# Reshaping a nanobody against a TusA family sulfurtransferase

A tryptophan sits on a strand beside a helix rich in leucine, and together they offer an oily patch bordered by polar side chains. This site belongs to the target, a TusA family sulfurtransferase from Chloroflexota.

Target sequence: MNNSQSAITLDMRGEICPTPLIKAMEAMKGAEKGQSIDMITDFLPAILTVSNAALKEGWNINVELIAEKEWIVRLIPVANKT

Starting nanobody: QVQLQESGGGLVQAGGSLRLSCAASGTIYGIIVSGWYRQAPGKEREFVATIASDGSTNYADSVKGRFTISRDNAKNTVYLQMNSLKPEDTAVYYCAVMALLGAGSRRYEVYWGQGTQVTVSS

The predicted pose of the binder on its target:
Amino acid sequence: MNNSQSAITLDMRGEICPTPLIKAMEAMKGAEKGQSIDMITDFLPAILTVSNAALKEGWNINVELIAEKEWIVRLIPVANKT
Amino acid sequence: QVQLQESGGGLVQAGGSLRLSCAASGTIYGIIVSGWYRQAPGKEREFVATIASDGSTNYADSVKGRFTISRDNAKNTVYLQMNSLKPEDTAVYYCAVMALLGAGSRRYEVYWGQGTQVTVSS
């Protein structure tokens, strides 16, 4: 990605359902063209729930362990695609 | 990569029990969390239960005390024991796993099964 746009960061550590899903959906709706979203979470069910919603909305997902029991869920818009 | 197959669904009377199984196959480097989700007609898919690699579990409030998630790591299979079933438990049940993309990787991917129907008659 060669644009200078920063990802939207959602710090969801300490949050449980439904908050991570609600915030991720809001962020996907409000994201600018090509803007990715980084959700930080320590609640594994949220990763699965948000991943399902993001795929349905046309986003790619990657998940990475960034610290002990902390994950970043990256929502990546599909190839600037429609 | 990873394919998931649910089984064990069916028709059961209210108050009855079912045990769902979800077998993972393919190239599996490690599963960090497995879970069950369900979708009733006309509703969004909702969280039911998860089990993490460290053995910790999480349940939706609507199923606590009635459903138990477990796993057999040797078979890469996760189970959902559903007791005291109610008509409102009627749904397609989906399993999901988050699995390591490769040896030594810090990256994971989420895989979903095709679903198994559970119908609870009153």
């Amino acid at each position: 990605m060669n644009n200078s746009q920063s990802a939207i960061t959602l710090d969801m550590r300490g949050e449980i359902c439904p908050t991570p899903l609600i915030k991720a959906m809001e962020a996907m709706k409000g994201a600018e063209k090509g803007q990715s979203i980084d959700m930080i979470t320590d609640f594994l069910p949220a990763i699965l729930t948000v991943s399902n919603a993001a795929l349905k909305e046309g986003w790619n997902i990657n998940v990475e362990l960034i610290a002990e029991k902390e994950w970043i869920v990256r929502l990546i818009p599909v190839a600037n695609k429609t | 990569q990873v394919q998931l197959q649910e089984s064990g669904g069916g028709l059961v009377q209210a108050g009855g029990s079912l045990r769902l199984s979800c077998a993972a196959s393919g190239t599996i480097y490690g599963i960090i969390v497995s879970g069950w989700y369900r979708q009733a007609p006309g509703k969004e898919r909702e969280f039911v239960a998860t089990i993490a690699s460290d053995g910790s579990t999480n349940y939706a409030d609507s199923v606590k005390g009635r459903f138990t998630i477990s796993r057999d790591n040797a078979k890469n299979t996760v189970y959902l024991q559903m007791n005291s079933l109610k008509p409102e438990d009627t749904a397609v049940y989906y399993c999901a796993v988050m699995a390591l993309l490769g040896a030594g990787s810090r990256r994971y991917e989420v895989y979903w099964g095709q679903g198994t129907q559970v119908t609870v008659s009153s």

Residues are numbered sequentially along each chain, without an antibody numbering scheme. All structures, and all verdicts on whether binding rises, falls or holds, come from computation rather than measurement. Each mutant is built from and compared with the reference, the best design so far.

## A96->N and R106->N

The binder's A96 grazes target L48, while R106 in CDR3 hydrogen-bonds to the backbone of target L65. Swapping both for asparagine is expected to hurt. N96 rests against L48, but N106 loses the hydrogen bonds. That loss or a polar group beside leucine could be responsible.

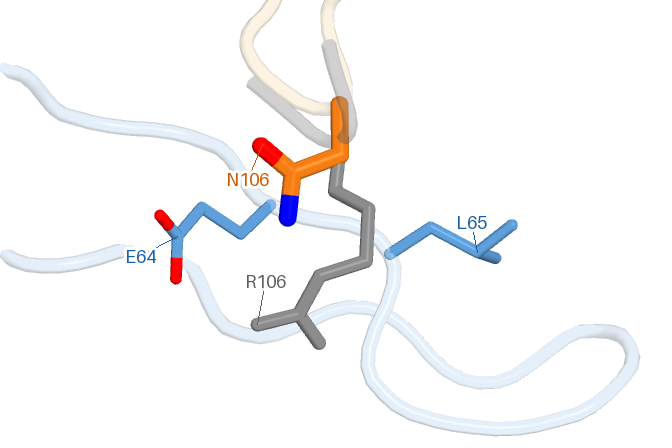
R106->N near target E64 and L65, with the old side chain gray, the new one orange and target residues blue. These views use one predicted model apiece and draw its polar contacts as dashes; the text follows the consensus of the predictions, so the two can differ.

## M98->W

M98 in CDR3 lies against target I47, V63 and W71. With tryptophan here, the mutant is expected to be a much weaker binder. No reliable pose emerges, suggesting that the rigid double ring cannot fit.

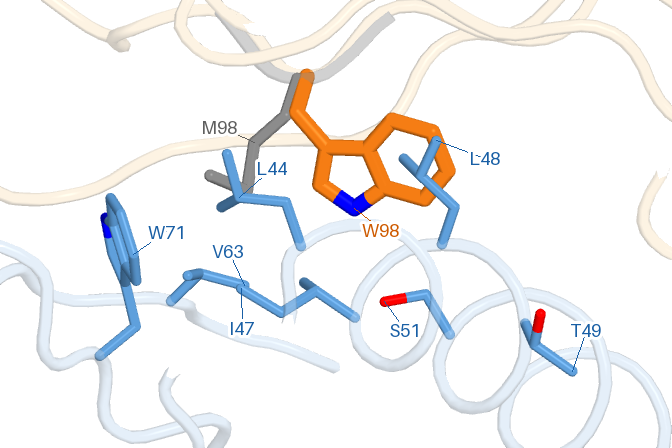
M98->W overlaid on the reference pose, among target I47, L48, V63 and W71.

## R107->A

R107 in CDR3 only brushes target N62 and V63. Alanine is level with it by the score, and the reference stays. A107 skims V63 and E64, so this side chain seems to contribute little.

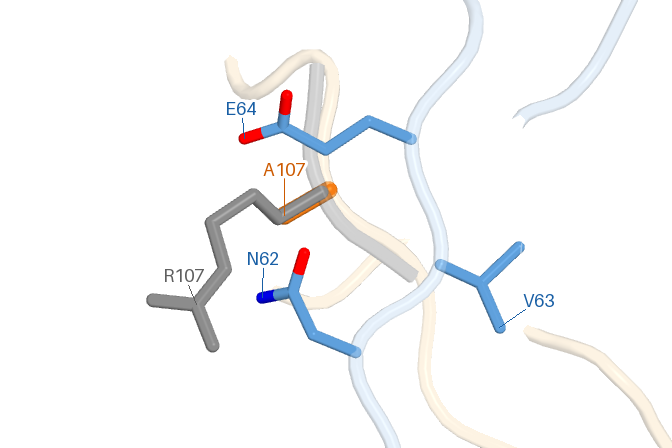
R107->A beside target N62, V63 and E64.

## V33->A

V33 in CDR1 nestles against target L44 and L48. Trimming it to alanine is expected to give a weaker binder. A33 keeps L44 but no longer reaches L48, probably leaving a gap in the hydrophobic packing.

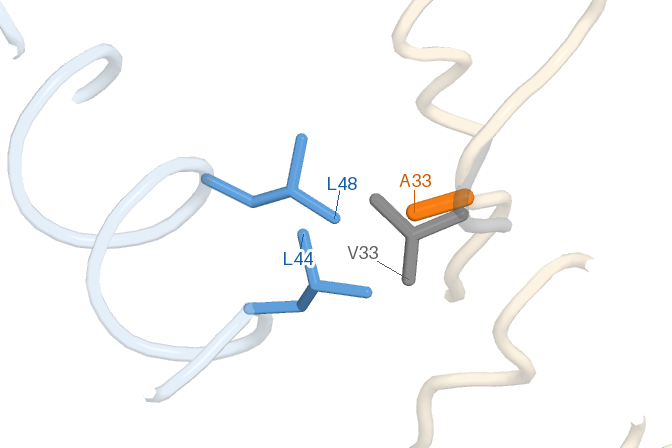
V33->A facing target L44 and L48.

## V33->W and A96->V

These swaps enlarge the binder's V33, which meets target L44 and L48, and A96, at the edge of L48. The mutant is far inferior by the score. It has no dependable pose; crowding around L48 is plausible, though this pair cannot assign blame.

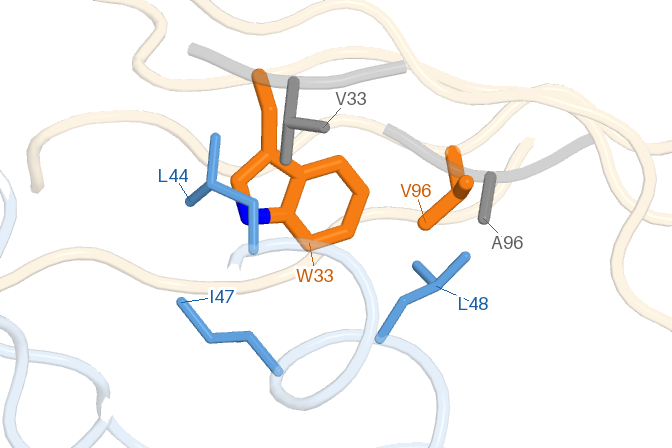
V33->W and A96->V with target L44, I47 and L48.

## M98->A

This swap removes most of the binder's methionine, which contacts target I47, V63 and W71. It is expected to help, and the mutant becomes the reference. A98 only lightly touches I47 and L48, and binder Y37 and R45 lose hydrogen bonds to target P45 and N52, respectively. The contacts do not explain the gain; perhaps a small residue lets the surfaces settle more comfortably.

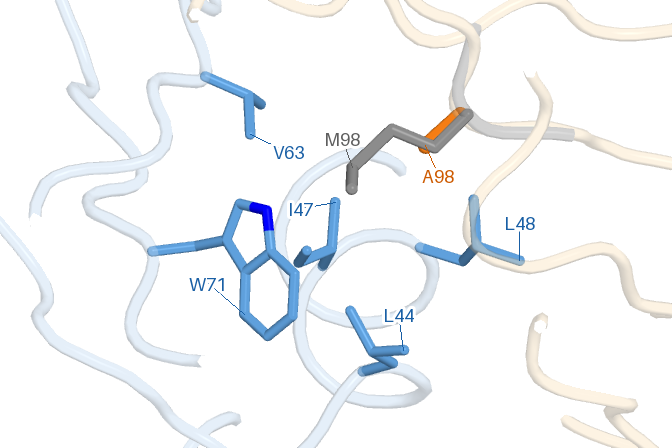
M98->A among target L44, I47, L48, V63 and W71.

## V33->I

Isoleucine adds a carbon to the binder's V33, the partner of target L44 and L48. Predicted binding is essentially unchanged, so valine stays. I33 also reaches target P45, while binder V110 loses touch with L48. A modest increase in size appears tolerable but unrewarded.

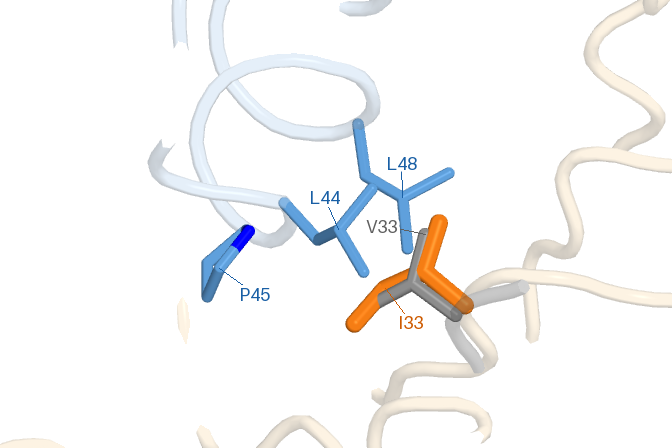
V33->I against target L44, P45 and L48.

## T50->I and N58->F

In CDR2, T50 rests on target P45, and N58 on F43 and P45. With both swaps, the mutant is expected to be a stronger binder and takes over as the reference.

I50 spans P45 and L48, while F58 keeps the asparagine's partners. Nearby, binder Y37 trades a hydrogen bond to target T49 for one to the L48 backbone, and binder R45 regains its bond to target N52. Nonpolar side chains probably suit this oily surface better, although the credit belongs to the pair.

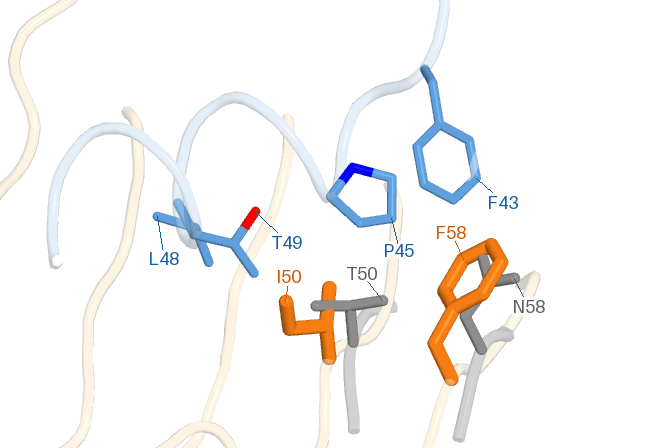
T50->I and N58->F with target F43, P45, L48 and T49.

## F58->T

The binder's F58 leans on target F43 and P45. Replacing it with threonine is expected to hurt badly. T58 makes only glancing contact with either, which suggests that the broad aromatic ring supplies packing that a short, branched side chain cannot.

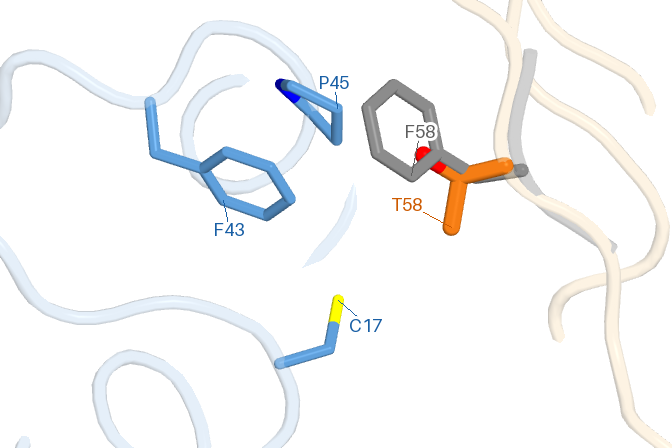
F58->T near target C17, F43 and P45.

## I32->M and A52->L

I32 in CDR1 contacts target L44 and W71, and A52 in CDR2 also meets L44. The double mutant is expected to be a far weaker binder. The model finds no convincing pose. Both replacements are longer and may crowd L44, but their effects cannot be separated.

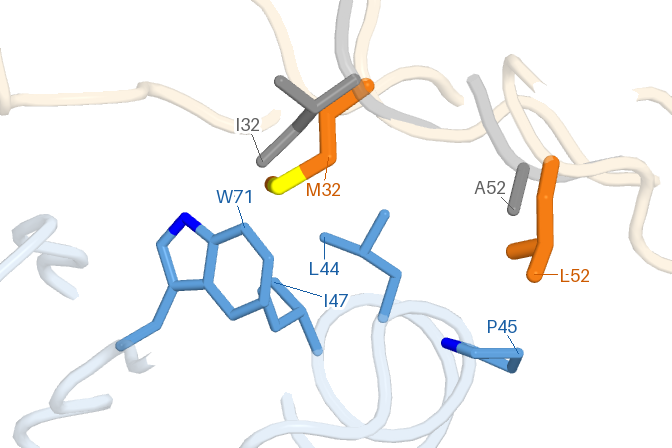
I32->M and A52->L around target L44, P45, I47 and W71.

## I32->G

Glycine strips away the binder side chain that bridges target L44 and W71. By the score, the result is greatly inferior. G32 holds no steady contact, and binder F58 slips off target F43; a few gains elsewhere do not compensate. Isoleucine likely acts as a hydrophobic anchor, and glycine may also loosen the loop.

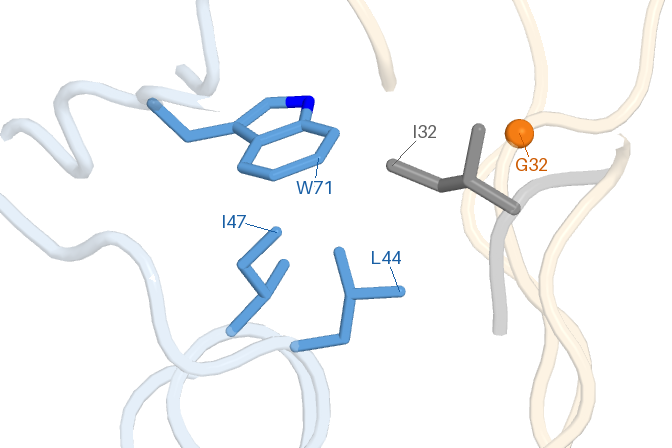
I32->G beside target L44, I47 and W71.

## A52->T

The binder's A52 sits against target L44. Threonine here is superior by the score and is carried into the new reference. T52 touches both L44 and P45, so a slightly larger side chain seems to fill spare room. No hydrogen bond to the target appears for its hydroxyl.

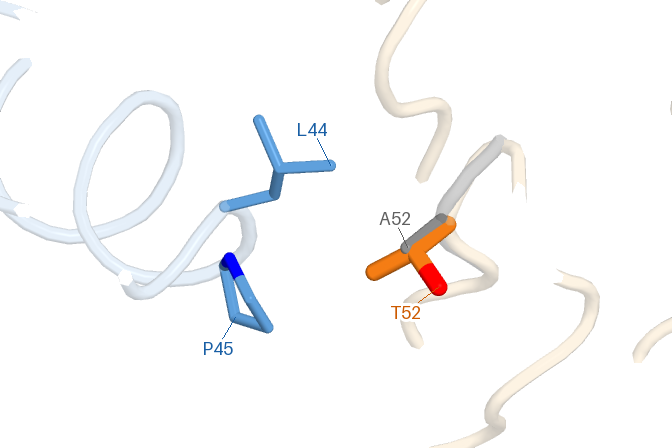
A52->T against target L44 and P45.

## T52->L and A96->I

The binder's T52 covers target L44 and P45, while A96 just reaches L48. Enlarging both is expected to hurt severely. No trustworthy pose results. Both mutants with leucine at 52 fare this way, hinting at a size limit, but each carries a second swap that could be responsible.

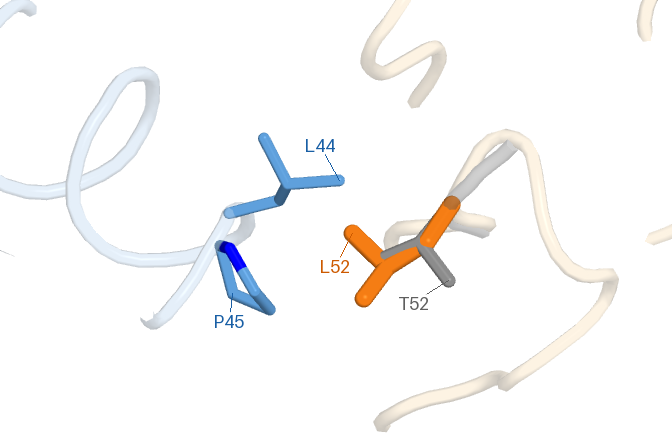
T52->L overlaid on the reference pose, near target L44 and P45.

## V110->Y

V110 in CDR3 lies against target S51. The tyrosine mutant is expected to be a much weaker binder. Y110 touches L48 and L55 as well as S51, yet binder R45 loses its hydrogen bonds to target N52. The ring may wedge this edge open, showing how extra local contact can come at a cost nearby.

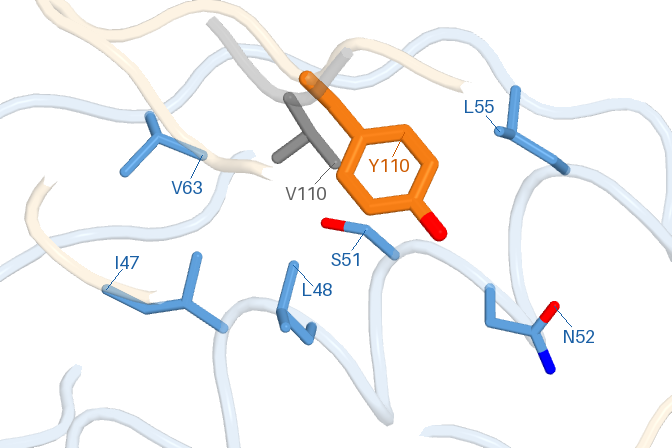
V110->Y among target L48, S51, N52 and L55.

## I50->A

The binder's I50 spans target P45 and L48. Cutting it back to alanine is expected to hurt. A50 retains only P45, while binder Y37 loses its hydrogen bond to the L48 backbone and binder R45 its backbone bond to target N52. Isoleucine probably both covers L48 and steadies the neighboring polar contacts.

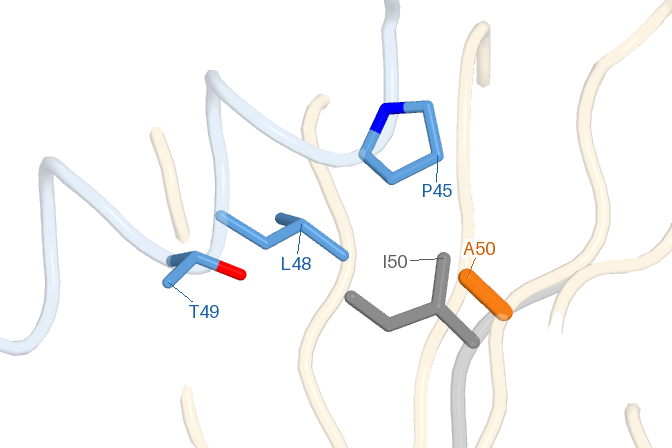
I50->A near target P45, L48 and T49.

## V33->W

Tryptophan alone now replaces the binder's V33, which fits against target L44 and L48. The mutant is far inferior by the score. Again there is no credible pose, so this swap is damaging even without A96->V. The space seems to suit valine or isoleucine, with alanine too small and tryptophan too large.

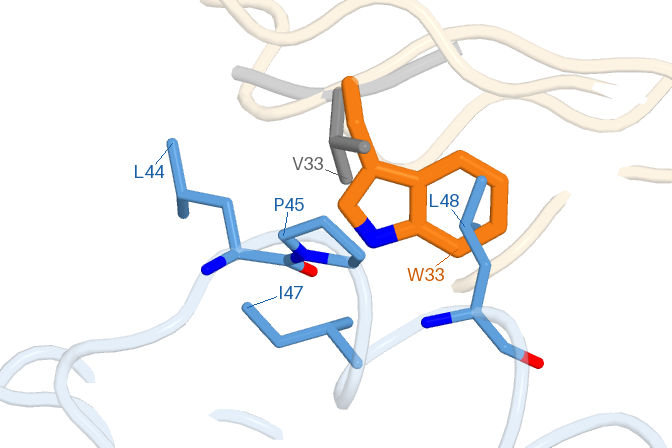
V33->W overlaid on the reference pose, with target L44, P45, I47 and L48.

## What this target wants from a binder

The best design combines M98->A, T50->I, N58->F and A52->T. It is expected to be a much stronger binder than the start, and its interface is modelled with confidence.

Final sequence: QVQLQESGGGLVQAGGSLRLSCAASGTIYGIIVSGWYRQAPGKEREFVAIITSDGSTFYADSVKGRFTISRDNAKNTVYLQMNSLKPEDTAVYYCAVAALLGAGSRRYEVYWGQGTQVTVSS

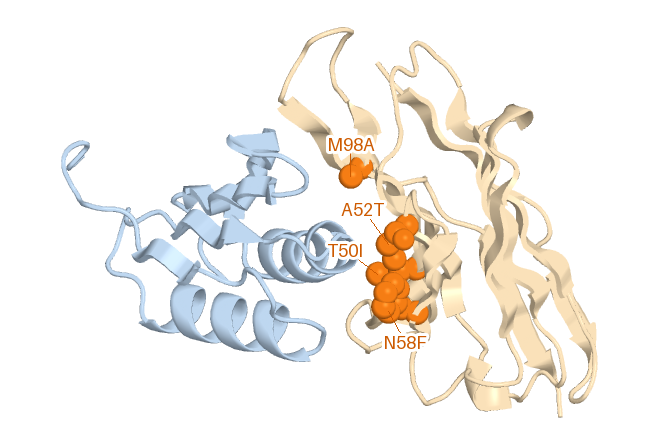
The final complex, with the target pale blue, the binder pale orange and side chains that differ from the start as orange spheres.

The predictions favor closely fitted, mostly nonpolar side chains over target F43, L44, P45, L48 and W71. On the binder, that means isoleucine at 32 and 50, valine or isoleucine at 33, compact threonine at 52 and phenylalanine at 58. Position 98 does best with alanine, while 107 tolerates losing its long side chain.

Polar contacts frame this core in the model. Binder Y37 hydrogen-bonds to target L48 and T49, binder R45 bonds to target N52, and binder E44 forms a salt bridge with target K56. In CDR3, R106 and Y108 pair backbone to backbone with target L65 and V63, and R106 adds a salt bridge to E64. None of these binder residues was swapped alone, so their individual worth is uncertain.

The predictions argue against tryptophan at binder positions 33 and 98, tyrosine at 110, and shrinking 32, 33, 50 or 58. Leucine at 52 and larger residues at 96 are also suspect, though they were tested only in pairs. The modelled interface rewards filling small gaps while leaving the surrounding hydrogen bonds room to form.